# Reading a designed interface: winged helix-turn-helix target and minibinder

The target is a winged helix-turn-helix domain-containing protein from Pseudomonadota.

Target sequence: RARAEAGTEPQAAAPPAPRRAPDERRFAGFRLLPAERRLLDPAGAEVALTPMEFDLLLTLASNPGQVLTRDRLLRLTPGRPADPLDRSVDIRVTRLRRKLEPDPNNPTLIRTVRGQGYLFSPDG

Starting binder, the first baseline: QQYEYYDEEDYREEAREDRREEQEGPRGRLRRRLRWYLYALINLLRKSRNNPRIRRILRRRIRIVRRIIRALQ

Folding the sequences together gives this model.
Amino acid sequence: RARAEAGTEPQAAAPPAPRRAPDERRFAGFRLLPAERRLLDPAGAEVALTPMEFDLLLTLASNPGQVLTRDRLLRLTPGRPADPLDRSVDIRVTRLRRKLEPDPNNPTLIRTVRGQGYLFSPDG
Amino acid sequence: QQYEYYDEEDYREEAREDRREEQEGPRGRLRRRLRWYLYALINLLRKSRNNPRIRRILRRRIRIVRRIIRALQ
């Protein structure tokens, strides 16, 4: 029975996330939806990502358990030559960790592999 | 493929986010801690299917925490 609660909590107006997308990836309670270019947090709310943050996350999550070199990750932003002194990937990982890790200072999902790059560990 | 060249607005958005990241202070850290507390409450709600009183308490706390998080933006 629907009580007239219109104008209080507009739950009915929000488009539902797909129940289960075929290319969906799940990790740490998040849902990554590549076709929609969306990331949903454990509360079901959309996590705002820049286009470059989204592409970095998608690349990491598409290669779980693989060390992806900083050089490979730098090439996600085409039109600039790979530069070993370019810290943009490292800063972008820091921003992702703040959105995805319970403790960004002790990451378990996006791990640093010193001297090489980064590793996505969805199962810890 | 969605990896075409990024335009100037995309790079400006990255620069804005880098500046915001550099300037995170006590409010931003608190907002992040509260978000993870919210996730824990939601997990407890999912595990409490057999206790309607606890579920009602958790829903009220979730609503309050969401309000606080919005206020810290």

Nothing here was measured in a lab: the structures are computed, and each effect is called from how a structure prediction model scores the interface.

## Candidate 1: Y6->Q

Binder residue Y6 sits in the loop before the first helix. What happens when the mutation Y6->Q swaps its aromatic ring for a shorter, polar amide?

Result: The predicted effect is strongly negative, and the baseline stays as it is. In the baseline, Y6 lies against target residues P51, M52, T77 and P78 and hydrogen-bonds to target D55. With Q6 the model settles on no trustworthy arrangement, so no new contacts can be read. A likely reason is that glutamine lacks the large aromatic surface that covers this mostly nonpolar patch.

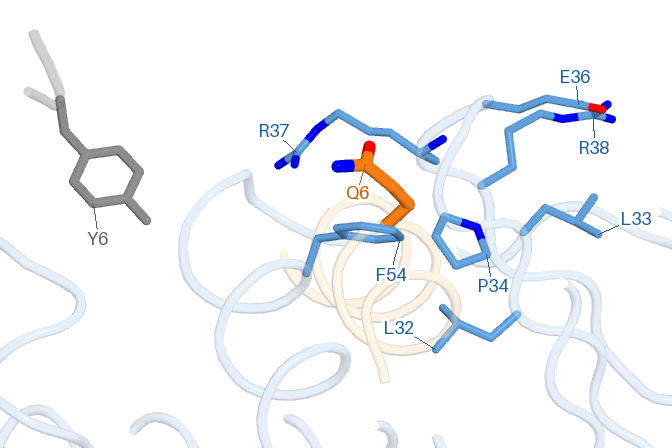
Close-up of Y6->Q laid onto the earlier design's pose, old side chain gray, new one orange, and target residues including L32, L33, R37 and F54 blue. Only one of the repeated predictions is pictured each time, with dashes for its possible hydrogen bonds; the discussion ignores those that don't recur across predictions.

## Candidate 2: V65->T

Binder residue V65 is in the third helix. Does V65->T, which trades a nonpolar side chain for a similarly sized polar one, matter?

Result: Predicted binding is essentially unchanged, and the baseline is kept. Neither V65 nor T65 holds a lasting contact with the target. A mutation this far from the partner probably has little to act on at the interface.

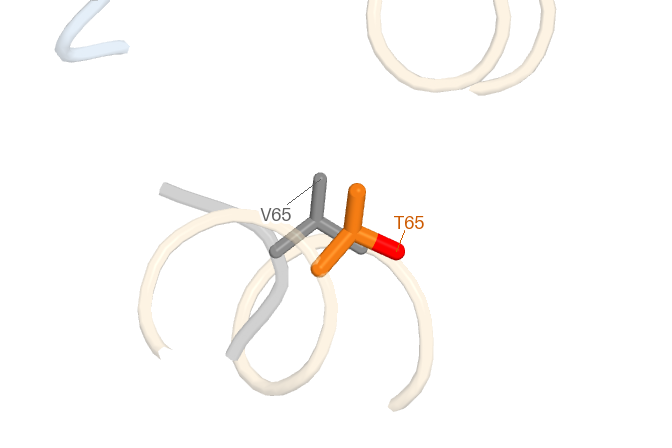
Close-up of V65->T, with no target residue near enough to be drawn.

## Candidate 3: W36->F

Binder residue W36 is in the second helix. What does W36->F do, keeping an aromatic ring but a smaller one, without tryptophan's polar NH?

Result: Predicted binding is much stronger, and F36 joins the baseline. W36 touches target F30, L100, E101 and P102 and hydrogen-bonds to the backbone of target E101. F36 gives up that hydrogen bond and the F30 contact, keeps L100, E101 and P102, and adds target K99. The smaller ring may simply fit better here, but the contact changes alone do not account for so large a gain.

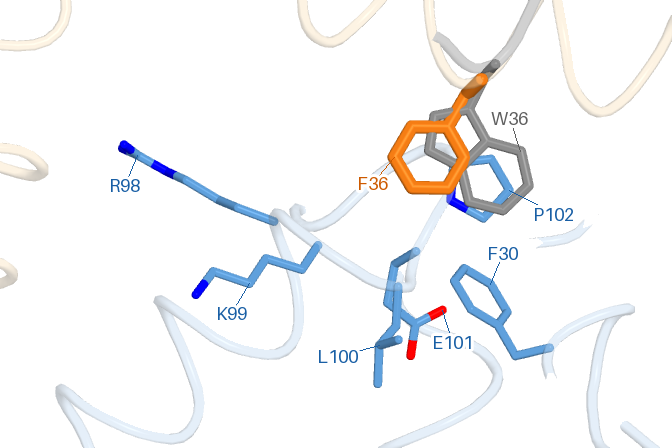
Close-up of W36->F with target residues F30, R98, K99, L100, E101 and P102.

## Candidate 4: E14->K

Binder residue E14 is in the first helix. What follows from E14->K, which reverses the side chain's charge?

Result: The mutation is computed to be highly unfavorable, so E14 remains in the baseline. E14 forms salt bridges with target R92 and R95, hydrogen-bonds to target T50 and touches target M52. For K14 the model offers no pose worth trusting. The inference is electrostatic: a positive lysine would face two positive arginines where a negative glutamate had paired with them.

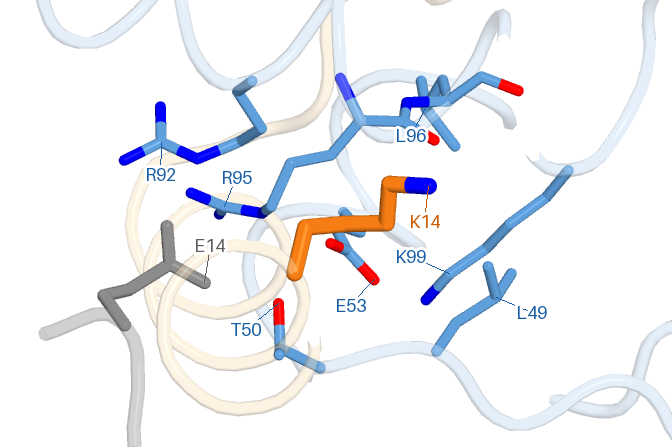
Close-up of E14->K laid onto the earlier design's pose, with target residues including T50, E53, R92 and R95.

## Candidate 5: Y11->E

Binder residue Y11 lies in the first helix, one turn before E14. Can Y11->E, a charged side chain in place of an aromatic one, serve there?

Result: Predicted binding is far weaker, and Y11 is retained. In the baseline, Y11 rests against target M52 and R80. The E11 version yields no reliable pose, so its contacts remain unknown. Glutamate could in principle attract R80, but it has no ring to cover M52, which may be why it fails.

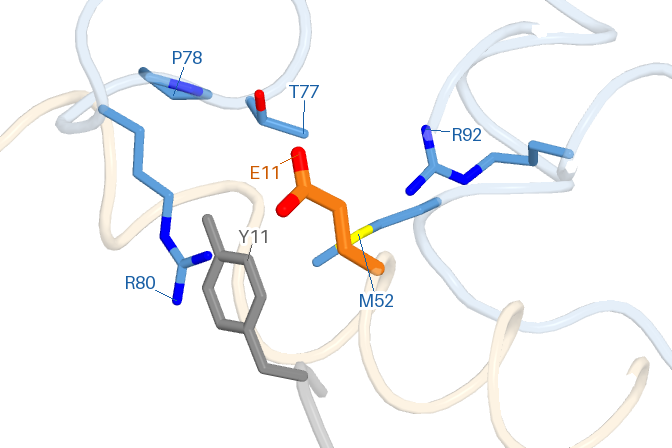
Close-up of Y11->E laid onto the earlier design's pose, with target residues M52, T77, P78, R80 and R92.

## Candidate 6: A15->E with E17->Q

Two mutations arrive together in the first helix: A15->E adds a negative charge, and E17->Q removes one. What is their joint effect?

Result: The pair is computed to be favorable, and both mutations enter the baseline. A15 has no lasting target contact, whereas E15 forms a salt bridge with target R80. E17 touches target T50 and R95 but sits near the like-charged target E53; Q17 keeps only the R95 contact. Y11 also gains a contact with target G79. The new salt bridge and the relieved repulsion are both plausible contributors, but the pair cannot show which one matters.

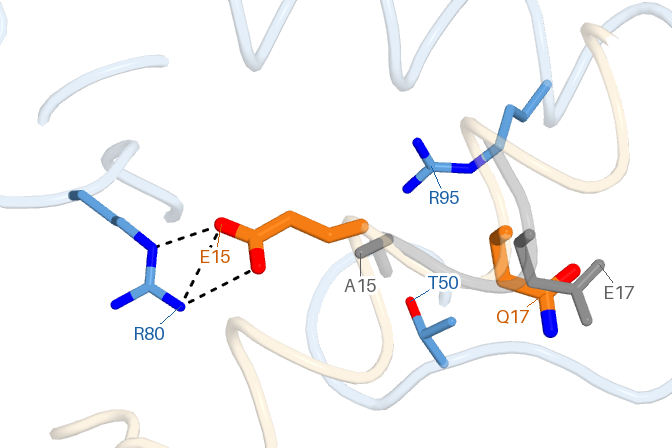
Close-up of E17->Q and A15->E with target residues T50, R80 and R95.

## Candidate 7: Y11->L

Position 11 again: is Y11->L, nonpolar but without a ring, an adequate stand-in for tyrosine?

Result: The predicted effect is strongly negative, so tyrosine stays in the baseline. L11 still touches target M52 but loses target G79 and R80. Nearby, the salt bridges from binder E8 and E15 to target R80 disappear, as does the contact between binder Y6 and target P78. Leucine's smaller, nonaromatic side chain probably covers too little of this surface; E11 lacked a ring as well.

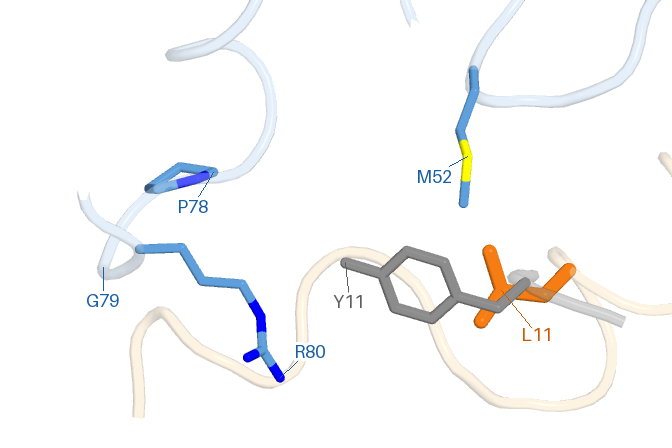
Close-up of Y11->L with target residues M52, P78, G79 and R80.

## Candidate 8: Y39->W

Binder residue Y39 is in the second helix. Is the larger aromatic of Y39->W an advantage?

Result: Predicted binding is weaker, and the baseline does not change. Both side chains lie against target F30, D41 and P42, but only Y39 hydrogen-bonds to D41. Losing that polar link is a reasonable explanation, although binder R35 also loses its hydrogen bond to the backbone of target R98.

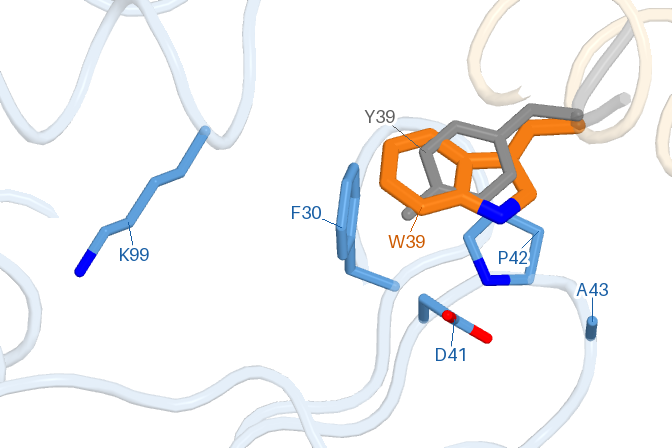
Close-up of Y39->W with target residues F30, D41, P42, A43 and K99.

## Candidate 9: D7->N with E15->A

D7->N neutralizes a charge in the binder's first loop, while E15->A returns position 15 to its original alanine. How does the pair fare?

Result: The combination is computed to be unfavorable, and neither mutation is adopted. Position 7 has no lasting target contact before or after. At position 15 the salt bridge with target R80 is gone. Elsewhere, binder E14 loses its hydrogen bond to target T50 and binder E24 its salt bridge with target R98, while a few new contacts appear. Fewer charge pairs with the target's arginines may explain the drop, but the two mutations are not separated.

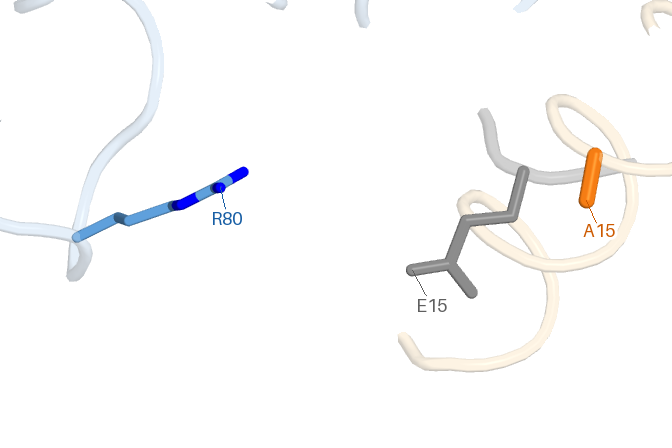
Close-up of E15->A with target residue R80.

## Candidate 10: R66->K

Binder residue R66 is in the third helix. Does R66->K, which keeps the positive charge, leave the prediction alone?

Result: No; the predicted effect is negative, and R66 is kept. R66 only grazes target A43, and K66 has no lasting contact at all. The salt bridge between binder E15 and target R80 is also lost, and binder E14 now lies close to like-charged target E53. The direct contact is too slight to explain the result with any confidence.

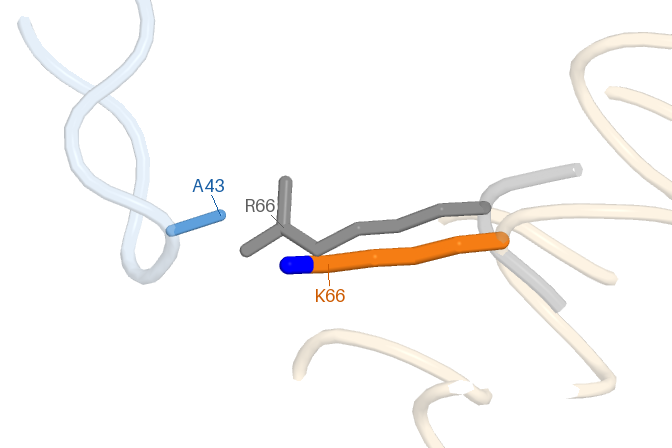
Close-up of R66->K with target residue A43.

## Candidate 11: Y5->F

Binder residue Y5 is in the first loop. Y5->F removes only the hydroxyl; is that hydroxyl needed?

Result: Predicted binding is about the same, and the baseline keeps Y5. The one contact seen at Y5 is a hydrogen bond from its backbone, not its side chain, to target R3, and it is absent with F5. The model seems to place little weight on it.

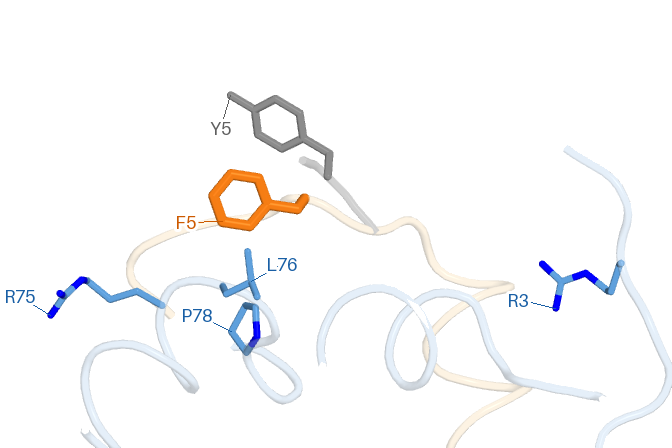
Close-up of Y5->F with target residues R3, R75, L76 and P78.

## Candidate 12: D18->T

Binder residue D18 is in the first helix. What if D18->T replaces its negative charge with a small polar group?

Result: There is no clear predicted change, and D18 stays. D18 forms a salt bridge with target R95, while T18 hydrogen-bonds to the same arginine. A polar contact may be enough here, perhaps because binder E14 also pairs with R95.

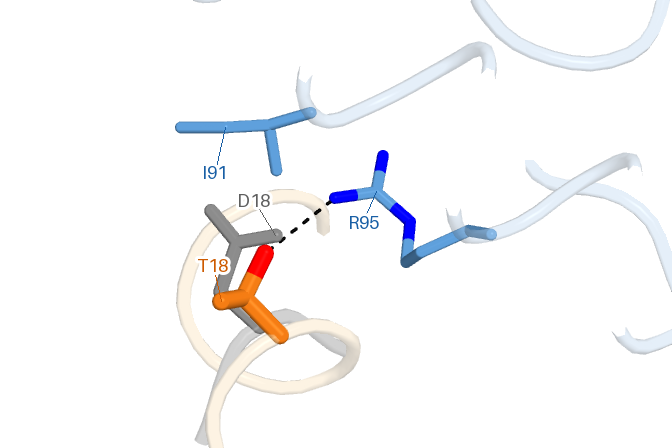
Close-up of D18->T with target residues I91 and R95.

## Candidate 13: E13->Q

Binder residue E13 is in the first helix. Does its charge matter when E13->Q removes it but keeps the size?

Result: Predicted binding holds level, and the baseline is unaltered. E13 touches target T50; Q13 makes only marginal contact with target T50 and P51. Since T50 is uncharged, a negative charge probably has little to gain from it.

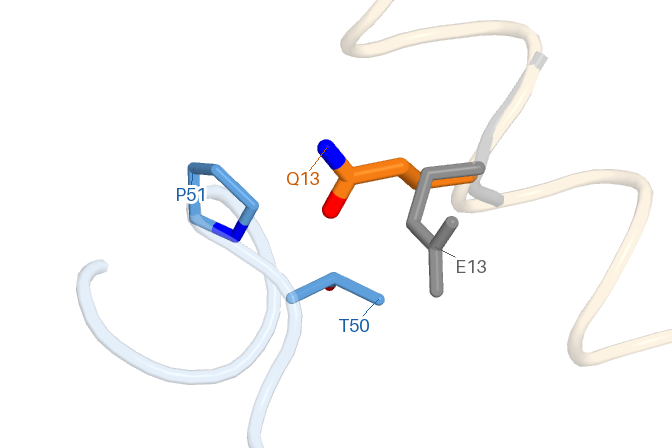
Close-up of E13->Q with target residues T50 and P51.

## Candidate 14: E4->P

Binder residue E4 is in the first loop and has no lasting target contact. What does the rigid, nonpolar proline of E4->P bring?

Result: The mutation is computed to be favorable, and P4 is carried forward in the baseline. P4 lies against target D55 and L76. Binder Y3 now touches target R75, and binder N43 hydrogen-bonds to the backbone of target A28. Proline's nonpolar surface plausibly suits L76 better than a charged glutamate would.

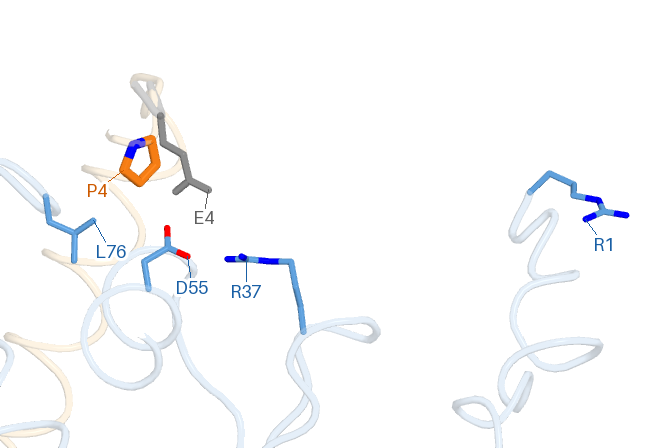
Close-up of E4->P with target residues R1, R37, D55 and L76.

## Candidate 15: N43->Q

Binder residue N43 is in the second helix. Is N43->Q, the same amide on a longer side chain, interchangeable?

Result: It is not: predicted binding is far weaker, and N43 stays. The hydrogen bond to the backbone of target A28 is lost, Q43 finds no lasting contact, and the whole pose moves. Binder F36 loses target K99 and L100, and Y39 loses target F30, while binder R35 gains a salt bridge with target D41. The extra length may be what this spot cannot accommodate.

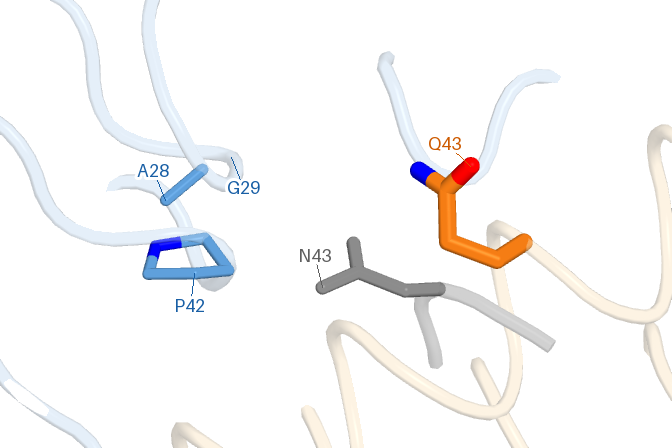
Close-up of N43->Q with target residues A28, G29 and P42.

## Candidate 16: E21->H

Binder residue E21 is near the end of the first helix. Can E21->H give up the negative charge there?

Result: The prediction is roughly neutral, and E21 remains in the baseline. E21 touches target R95 and R98 and forms a salt bridge with R98. H21 touches both arginines and target T94, and hydrogen-bonds to R98 through both side chain and backbone. These polar contacts may make up for the lost salt bridge.

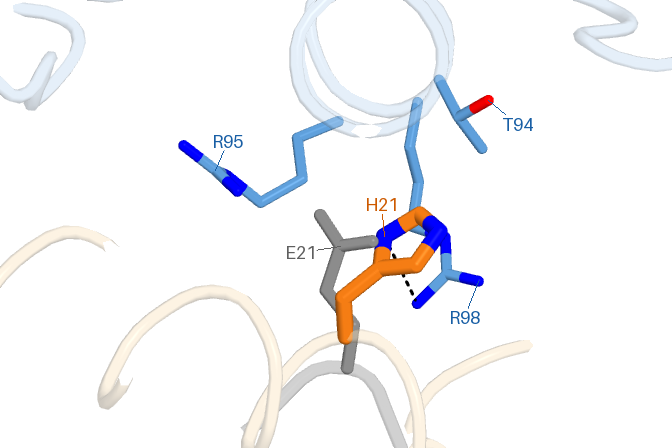
Close-up of E21->H with target residues T94, R95 and R98.

## Candidate 17: E14->A

Position 14 once more: E14->A deletes the charge rather than reversing it. Is that milder than lysine?

Result: No, the predicted effect is again strongly negative, and E14 stays. The baseline's salt bridges with target R92 and R95 and its hydrogen bond to target T50 are beyond alanine's reach, and the model finds no dependable pose. Both replacements lack the negative charge, which is the likeliest common cause.

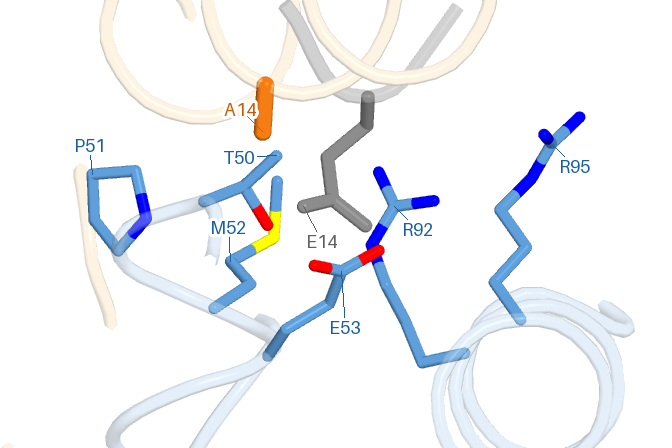
Close-up of E14->A laid onto the earlier design's pose, with target residues T50, P51, M52, E53, R92 and R95.

## The overall best

The best design is the baseline carrying W36->F, A15->E, E17->Q and E4->P. Its predicted binding is far stronger than the starting binder's, and its computed interface is a confident one.

Final binder: QQYPYYDEEDYREEERQDRREEQEGPRGRLRRRLRFYLYALINLLRKSRNNPRIRRILRRRIRIVRRIIRALQ

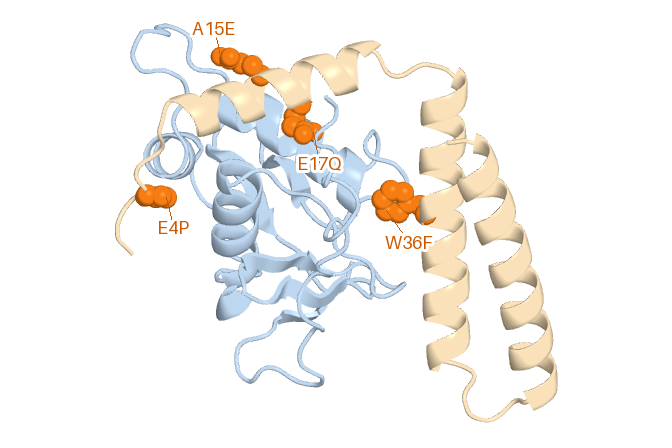
The whole final complex, target pale blue and binder pale orange, with the side chains that differ from the start shown as orange spheres.

## What this target wants from a binder

The predictions favor a negatively charged first helix against the target's arginines. E14 is its key position, facing R92 and R95, and neither lysine nor alanine replaces it. Charge is less critical at positions 18 and 21, where threonine and histidine keep polar contacts with the arginines and score about the same. E15 may help through R80, but it was only ever changed alongside another residue.

Aromatic side chains are favored beside the target's M52 and P78 patch. At position 11, tyrosine outperforms both glutamate and leucine; at position 6, it outperforms glutamine. In the second helix, phenylalanine is favored over tryptophan at position 36, tyrosine over tryptophan at 39, and asparagine over the longer glutamine at 43. Proline at position 4 suits the edge near L76.

What the predictions advise against is losing the negative charge at 14, losing the ring at 6 or 11, and assuming that a larger side chain fills the second-helix contacts better. Whether any of these designs truly binds remains unknown.